Target, a RelE family toxin of a type II toxin-antitoxin system from Desulfonatronovibrionaceae: MSLASWKIRFDRHAKKELLSLDRQGQADIWSYLLNRIAPAEDPRIYGDPLRKDLAGFWKYRVGSYRIIVEIRDQELVVLVVRVGNRKNVYGGH

Starting binder, a nanobody numbered sequentially along its chain: DVQLVESGGGLVQPGGSLRLSCAASGRTISNDAMGWFRQAPGKAREFVVAIARKGAILDAVSLEGRFTISRDNAKNTVYLQINSLRPEDTAVYYCASNPGSDYMNFLDESDYAYWGQGTLVTVSS

In silico complex, binder last:
């Protein structure tokens, strides 16, 4: 079992958004974060950087869902700040 | 018969550290997702930290990285290291496991199949 490089951390709003999704969506997002992102050498390679008001943040795509994160290199943390379908994630941030 | 038994709780001063243990019997937990939850007096039980089957760790912003889970498969045991203890960390701490699925919500109590009886941590004010 390899040691994961990145810890996944949820802020309070993203936790609420994740729990509001159906069970399959929650499971798909968790699998993506814990199996693709957490063990990555550089989690940025799987995402797109955001611009303007969201500069410094990154977006991941999981099916119809989007995950917005801040990547904190010094703590080795991927901080999840938004989770939702593509309509809700863009409209609410 | 599957049992999880937490130990290591007790009275500790603010700023101190404590390591809780969760020893499993009745099944091997090396491939389980494992989580720690806590319940303070008068509050709902809340998620603390988890380790996925493949080793990825999940925690919460509100706990400021003070809580670390680790696994010792040779002892069939998981640990919770608690650093920089504060009075608000006073709670009963529970160990929980989910055997056999990569697809679960680690924050949701209902996704964990086995639970310990809990161990009390008291942080003096």
């Amino acid at each position: 079992m390899s040691l994961a490089s990145w810890k996944i951390r949820f802020d309070r709003h993203a936790k609420k958004e994740l729990l509001s999704l159906d069970r399959q969506g929650q499971a798909d997002i968790w699998s993506y974060l814990l199996n693709r992102i957490a063990p990555a050498e550089d989690p940025r390679i799987y995402g797109d950087p955001l611009r303007k008001d969201l500069a410094g943040f990154w977006k991941y795509r999981v099916g119809s869902y989007r995950i917005i994160v801040e990547i904190r290199d010094q703590e080795l943390v991927v901080l999840v700040v938004r989770v939702g379908n593509r309509k809700n994630v863009y409209g609410g941030h | 018969d599957v049992q999880l038994v937490e130990s290591g709780g007790g009275l500790v001063q603010p700023g101190g550290s404590l390591r809780l243990s969760c020893a499993a019997s009745g099944r091997t937990i090396s491939n389980d997702a494992m989580g720690w939850f806590r319940q303070a007096p008068g509050k709902a039980r809340e998620f603390v930290v988890a380790i996925a089957r493949k080793g990825a760790i999940l925690d919460a912003v509100s706990l400021e990285g003070r809580f670390t889970i680790s696994r010792d498969n040779a002892k069939n045991t998981v640990y919770l290291q608690i650093n920089s203890l504060r009075p608000e960390d006073t709670a009963v701490y529970y160990c929980a496991s989910n055997p056999g699925s990569d697809y679960m919500n680690f924050l949701d109590e209902s996704d964990y199949a086995y639970w310990g009886q809990g161990t009390l941590v008291t942080v003096s004010s």

The site has two parts. Target residues Lys7 to Phe10 form a strand that pairs with the binder's backbone around CDR2, while a helical surface bearing Lys15, Arg23, Trp30 and Leu34 mainly meets CDR3. All structures and effects on binding here are computed, reflecting a prediction model's judgment of the interface rather than any measurement. Each mutant carries substitutions in the binder and is compared with the incumbent, the best design so far.

## Mutant 1: S30E and L107F

Q: Binder Ser30 in CDR1 has no steady target contact, and Leu107 in CDR3 lies against target Lys15 and Trp30. What do S30E and L107F do together?

A: The mutant is predicted to bind far better and becomes the incumbent. Phe107 keeps both contacts and adds target Phe10, while Glu30 stays free. The ring plausibly fills this aromatic patch better, though neither substitution is tested alone.

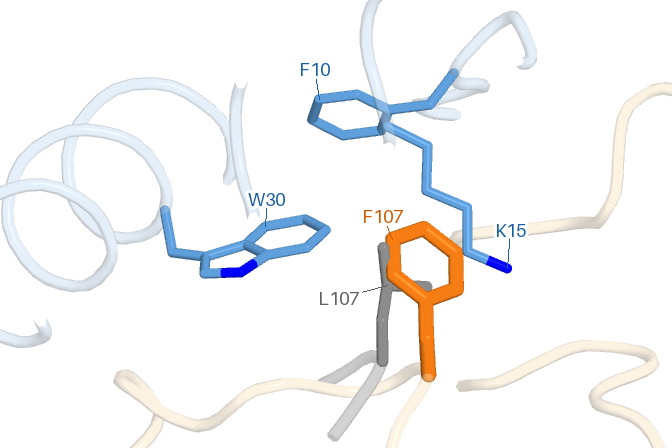
L107F beside target Phe10, Lys15 and Trp30, with the old side chain gray, the new one orange and target residues blue. These views use one predicted model apiece and draw its polar contacts as dashes; the discussion ignores those that don't recur across predictions.

## Mutant 2: D111E

Q: Asp111 in CDR3 forms a salt bridge with target Arg23. What follows from the longer acid of D111E?

A: Binding is predicted to strengthen, so Glu111 is carried forward. The bridge remains, and the extra methylene may let it form with less strain.

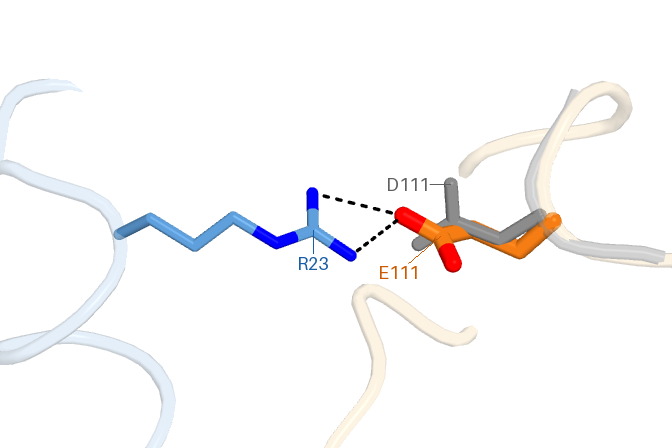
D111E with target Arg23.

## Mutant 3: Y103H

Q: Tyr103 in CDR3 touches target Ala27, Trp30 and Ser31, and hydrogen-bonds to Ser31 and Asn35. How does Y103H fare?

A: It is predicted to bind far worse. His103 trades those hydrogen bonds for one to target Asp28 and loses Trp30. A smaller, more polar ring probably covers this helix less well.

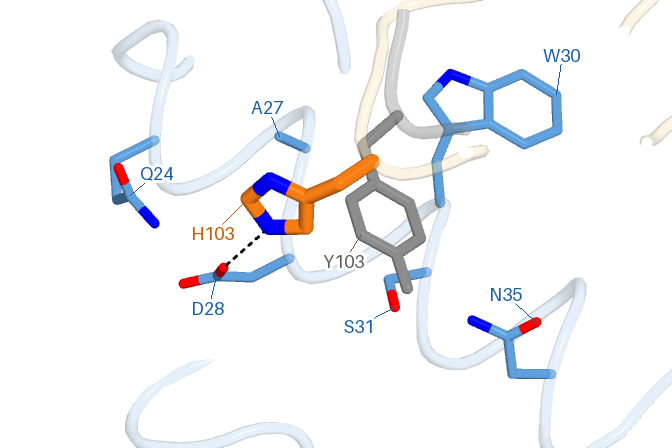
Y103H among target Ala27, Asp28, Trp30, Ser31 and Asn35.

## Mutant 4: D59W

Q: Asp59 in CDR2 makes salt bridges with target Lys7 and Arg9, and a backbone hydrogen bond with Ile8. What happens with D59W?

A: By the model, this mutant is much less likely to bind, and it cannot be placed reliably. Tryptophan removes the charge facing two basic residues and may crowd the paired strands.

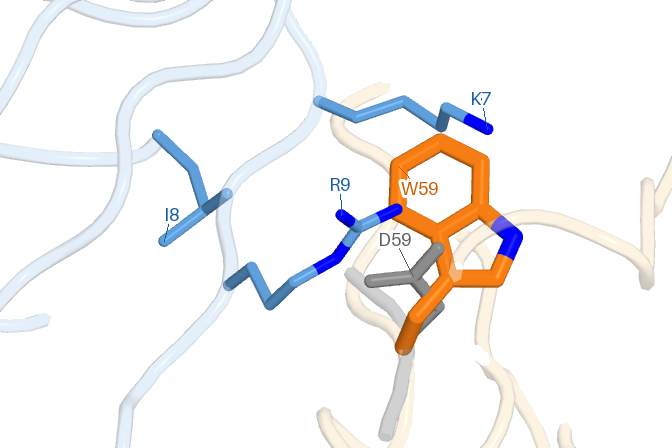
D59W laid onto the earlier design's pose, near target Lys7, Ile8 and Arg9.

## Mutant 5: D59Y

Q: D59Y puts a hydroxyl-bearing ring in place of that same bridge to target Lys7 and Arg9. What is the effect?

A: Predicted binding weakens sharply, again with no trustworthy pose. The two results suggest that an aromatic ring cannot stand in for the small acid.

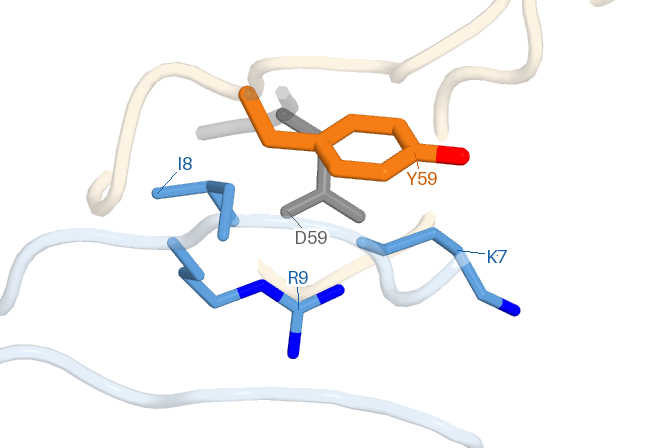
D59Y with target Lys7, Ile8 and Arg9.

## Mutant 6: K54G

Q: Lys54 in CDR2 only grazes target Asn35. What does removing its side chain with K54G do?

A: Predicted binding is essentially unchanged, and the incumbent stays. Gly54 makes no lasting contact, while binder Tyr103 now rests against target Asn35. The lysine apparently contributes little.

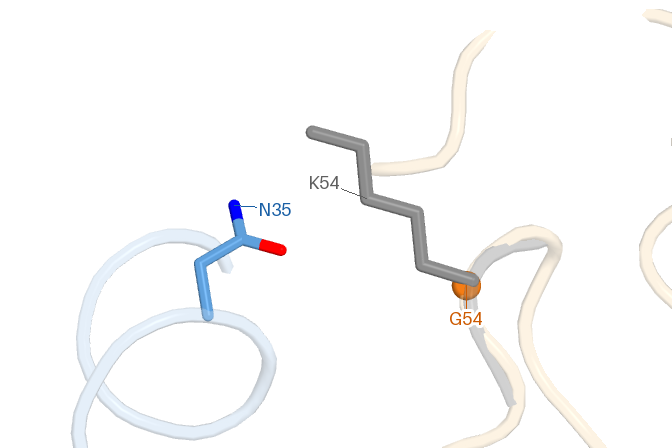
K54G near target Asn35.

## Mutant 7: A56D and F106K

Q: Ala56 in CDR2 touches target Leu34, and Phe106 in CDR3 covers target Trp30 and Leu34. How do the charges of A56D and F106K affect things?

A: The pair is predicted to weaken binding greatly. Asp56 still meets Leu34, but Lys106 hardly reaches either partner. Charges are probably costly on this hydrophobic surface, although either substitution could be responsible.

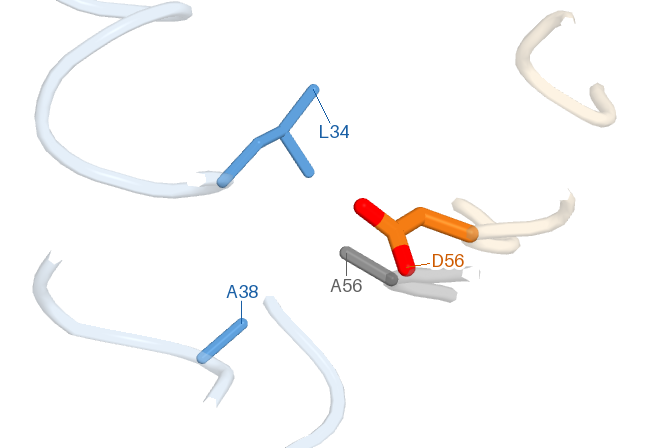
A56D beside target Leu34 and Ala38.

## Mutant 8: D32Y and E111D

Q: Asp32 in CDR1 makes no consistent target contact, and Glu111 pairs with target Arg23. What comes of D32Y with E111D?

A: The mutant is predicted to bind worse. Tyr32 finds no partner, and Asp111 only skims Arg23. This agrees with the earlier preference for glutamate, though Tyr32 may contribute.

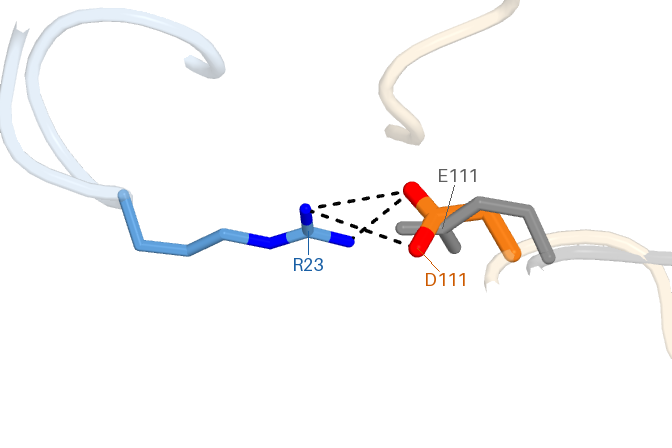
E111D with target Arg23.

## Mutant 9: F107E

Q: Phe107 sits against target Phe10, Lys15 and Trp30. How does an acid do there, in F107E?

A: The model rates binding much less likely. Glu107 forms a salt bridge with Lys15 but loses both aromatic neighbors. The new charge pair seems a poor exchange for hydrophobic burial.

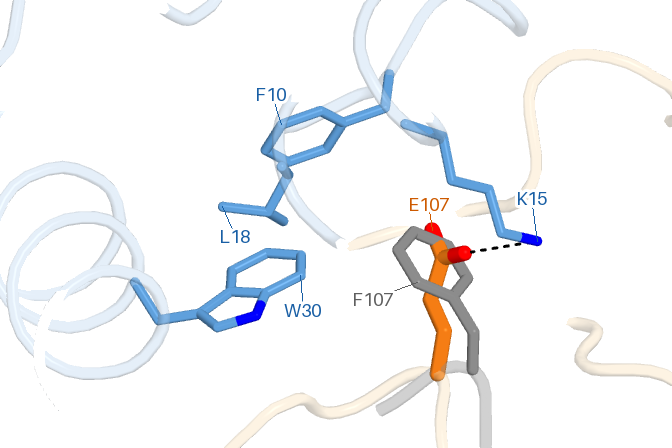
F107E among target Phe10, Lys15, Leu18 and Trp30.

## Mutant 10: A52E

Q: Ala52 in CDR2 lightly brushes target Leu34. What does A52E bring?

A: It is predicted to weaken binding. Glu52 presses against Leu34 and binder Lys54 gains a hydrogen bond to target Asn35, but binder Ala56 loses its Leu34 contact. The larger side chain may disturb how the loop sits.

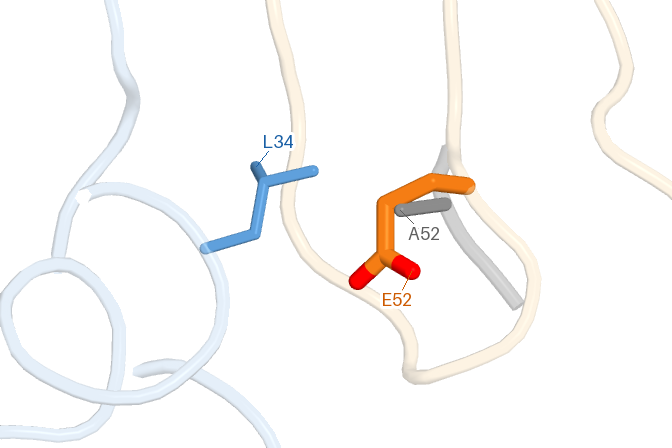
A52E beside target Leu34.

## Mutant 11: L58F and N105M

Q: Leu58 in CDR2 contacts target Ile8 and Trp30, while Asn105 in CDR3 is at the fringe of target Leu19, Gln26 and Trp30. What about L58F with N105M?

A: Far worse binding is predicted, and the model settles on no dependable arrangement. Phe58 might be too bulky between strand and helix, but its effect cannot be separated from that of Met105.

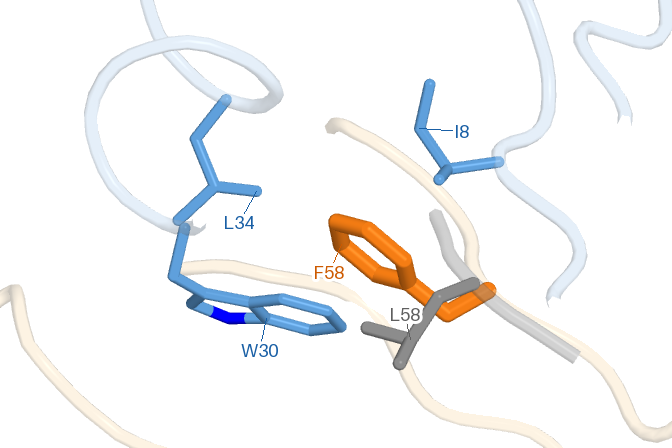
L58F with target Ile8, Trp30 and Leu34.

## Mutant 12: K54R, G55W and F106Y

Q: Binder Lys54 and Gly55 just reach target Asn35 and Ser5, respectively, and Phe106 lies over target Trp30 and Leu34. How do K54R, G55W and F106Y combine?

A: This mutant is far less likely to bind, by the model, and its placement is uncertain. Replacing a flexible glycine with tryptophan could distort CDR2, but no single substitution can be blamed.

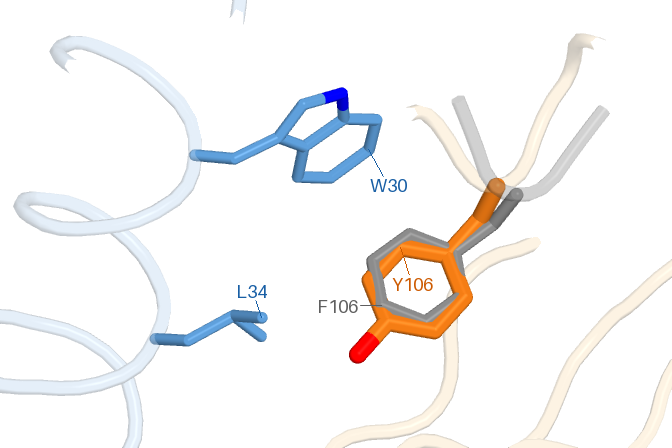
F106Y with target Trp30 and Leu34.

## Mutant 13: A52V and Y103N

Q: Binder Ala52 skims target Leu34, and Tyr103 spans target Ala27, Trp30 and Ser31, with hydrogen bonds to Ser31 and Asn35. What do A52V and Y103N yield?

A: Together they are predicted to bind much worse. Val52 meets Leu34 more fully, but Asn103 retains only a faint touch on Ala27. Losing the large ring is a likely cost, and the added bulk at 52 may be another.

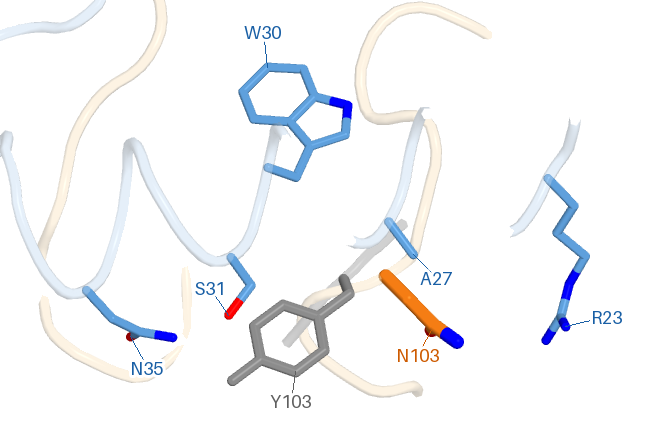
Y103N near target Ala27, Trp30, Ser31 and Asn35.

## Mutant 14: L58V, M104Y and F106Y

Q: Binder Leu58 touches target Ile8 and Trp30, the backbone of Met104 hydrogen-bonds to that tryptophan, and Phe106 covers it and target Leu34. What is the result of L58V, M104Y and F106Y?

A: The trio is predicted to strengthen binding, giving a new incumbent. Val58 keeps Trp30 but releases Ile8, while both tyrosines preserve their predecessors' contacts. These contacts do not explain the gain. Tyr106 is evidently tolerated here, which casts suspicion on the CDR2 substitutions in mutant 12.

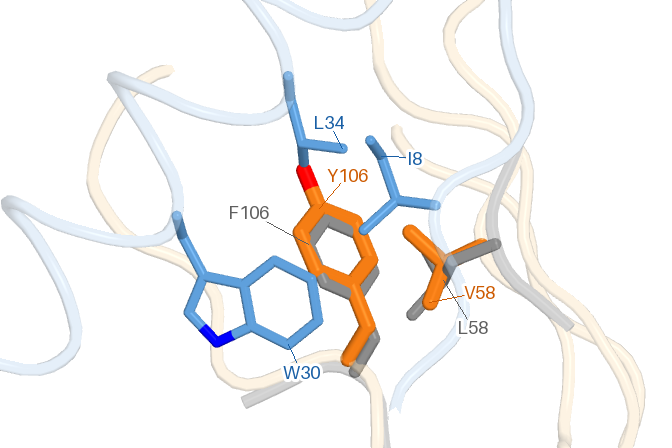
L58V and F106Y around target Ile8, Trp30 and Leu34.

## Mutant 15: A56V

Q: Binder Ala56 rests against target Leu34. What does the branched side chain of A56V do?

A: The mutant is predicted to bind worse. Val56 adds target Ala38, and binder Asp59 and Val61 gain backbone hydrogen bonds to target Phe10, so lost contacts are not the explanation. The position may simply suit a very small residue.

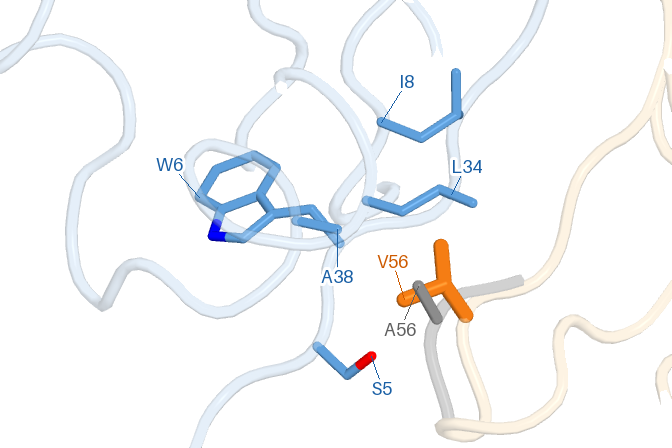
A56V near target Trp6, Ile8, Leu34 and Ala38.

## Mutant 16: A52L

Q: Binder Ala52 has only marginal contact with target Leu34. How does the hydrophobic substitution A52L perform?

A: A large loss of binding is predicted. Leu52 reaches Leu34 and, as with Glu52, binder Ala56 loses that contact. Every enlargement tried at 52 appears in a poorer mutant, suggesting that space is limited whatever the chemistry.

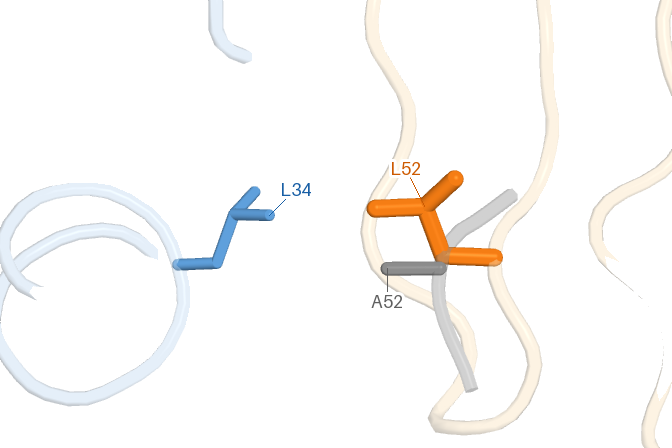
A52L beside target Leu34.

## Mutant 17: Y103F

Q: In the present incumbent, binder Tyr103 lies along target Arg23, Gln26 and Trp30, hydrogen-bonding to Gln26. What happens when Y103F removes its hydroxyl?

A: Predicted binding holds about level, and Tyr103 stays. Phe103 has no persistent contact, but binder Tyr104 picks up target Ala27 and may compensate. The hydroxyl looks dispensable in this background; histidine and asparagine were tried before Tyr104 was present.

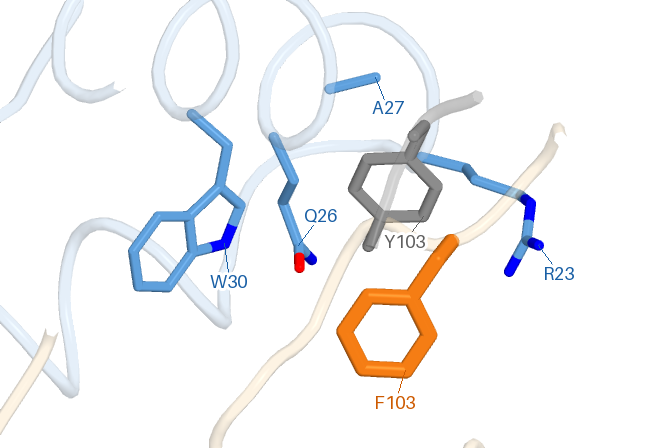
Y103F near target Arg23, Gln26, Ala27 and Trp30.

## Mutant 18: Y103F, N105F and F107L

Q: Binder Tyr103 contacts target Arg23, Gln26 and Trp30, Asn105 grazes target Leu19, Gln26 and Trp30, and Phe107 meets target Phe10, Lys15 and Trp30. What do Y103F, N105F and F107L do?

A: The model finds this mutant less likely to bind. Phe103 disengages, Phe105 settles against target Arg23, Gln26 and Ala27, and Leu107 keeps the same neighbors. Since Y103F alone is neutral, the cost probably comes from bulk at 105, the smaller residue at 107, or both.

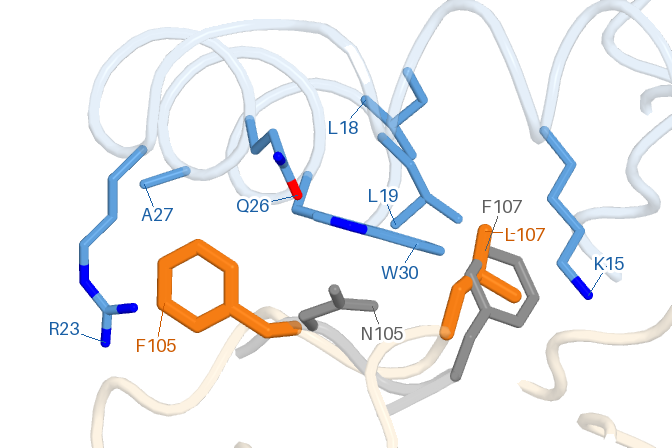
F107L and N105F among target Lys15, Arg23, Gln26, Ala27 and Trp30.

## What this target wants

Mutant 14 is the best design overall, carrying S30E, L58V, M104Y, F106Y, L107F and D111E. It has a confidently modelled interface and is predicted to bind far better than the starting nanobody.

Final sequence: DVQLVESGGGLVQPGGSLRLSCAASGRTIENDAMGWFRQAPGKAREFVVAIARKGAIVDAVSLEGRFTISRDNAKNTVYLQINSLRPEDTAVYYCASNPGSDYYNYFDESEYAYWGQGTLVTVSS

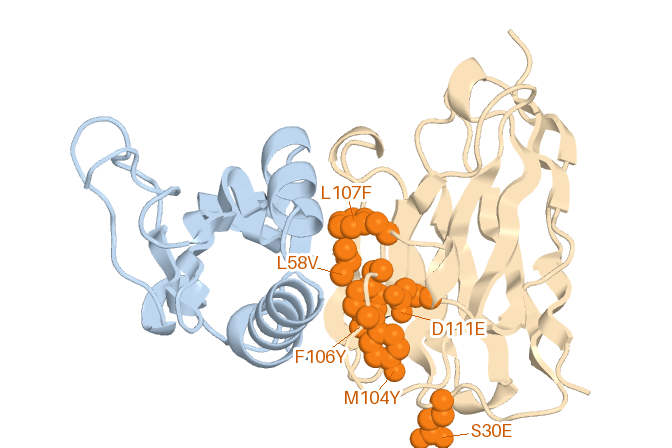
The final complex, with the target pale blue, the binder pale orange and side chains that differ from the start as orange spheres.

Along the target's strand, the predictions favor backbone pairing of binder Ile57 and Asp59 with target Ile8, a small acid at 59 facing target Arg9, and binder Val61 against target Arg9, Phe10 and Asp11.

On the helical surface, they favor hydrophobic cover around target Trp30 and Leu34: a compact aliphatic residue at binder position 58, tyrosine or phenylalanine at 103 and 106, and phenylalanine at 107, reaching target Phe10. Binder Tyr104 holds Trp30 through its backbone. Glutamate is preferred to aspartate at 111, although its bridge to target Arg23 is not a steady feature of the final model.

The predictions argue against enlarging binder Ala52 or Ala56, putting rings at 59, using small polar residues at 103, and bringing charge into the hydrophobic patch. An added contact or salt bridge does not by itself improve predicted binding.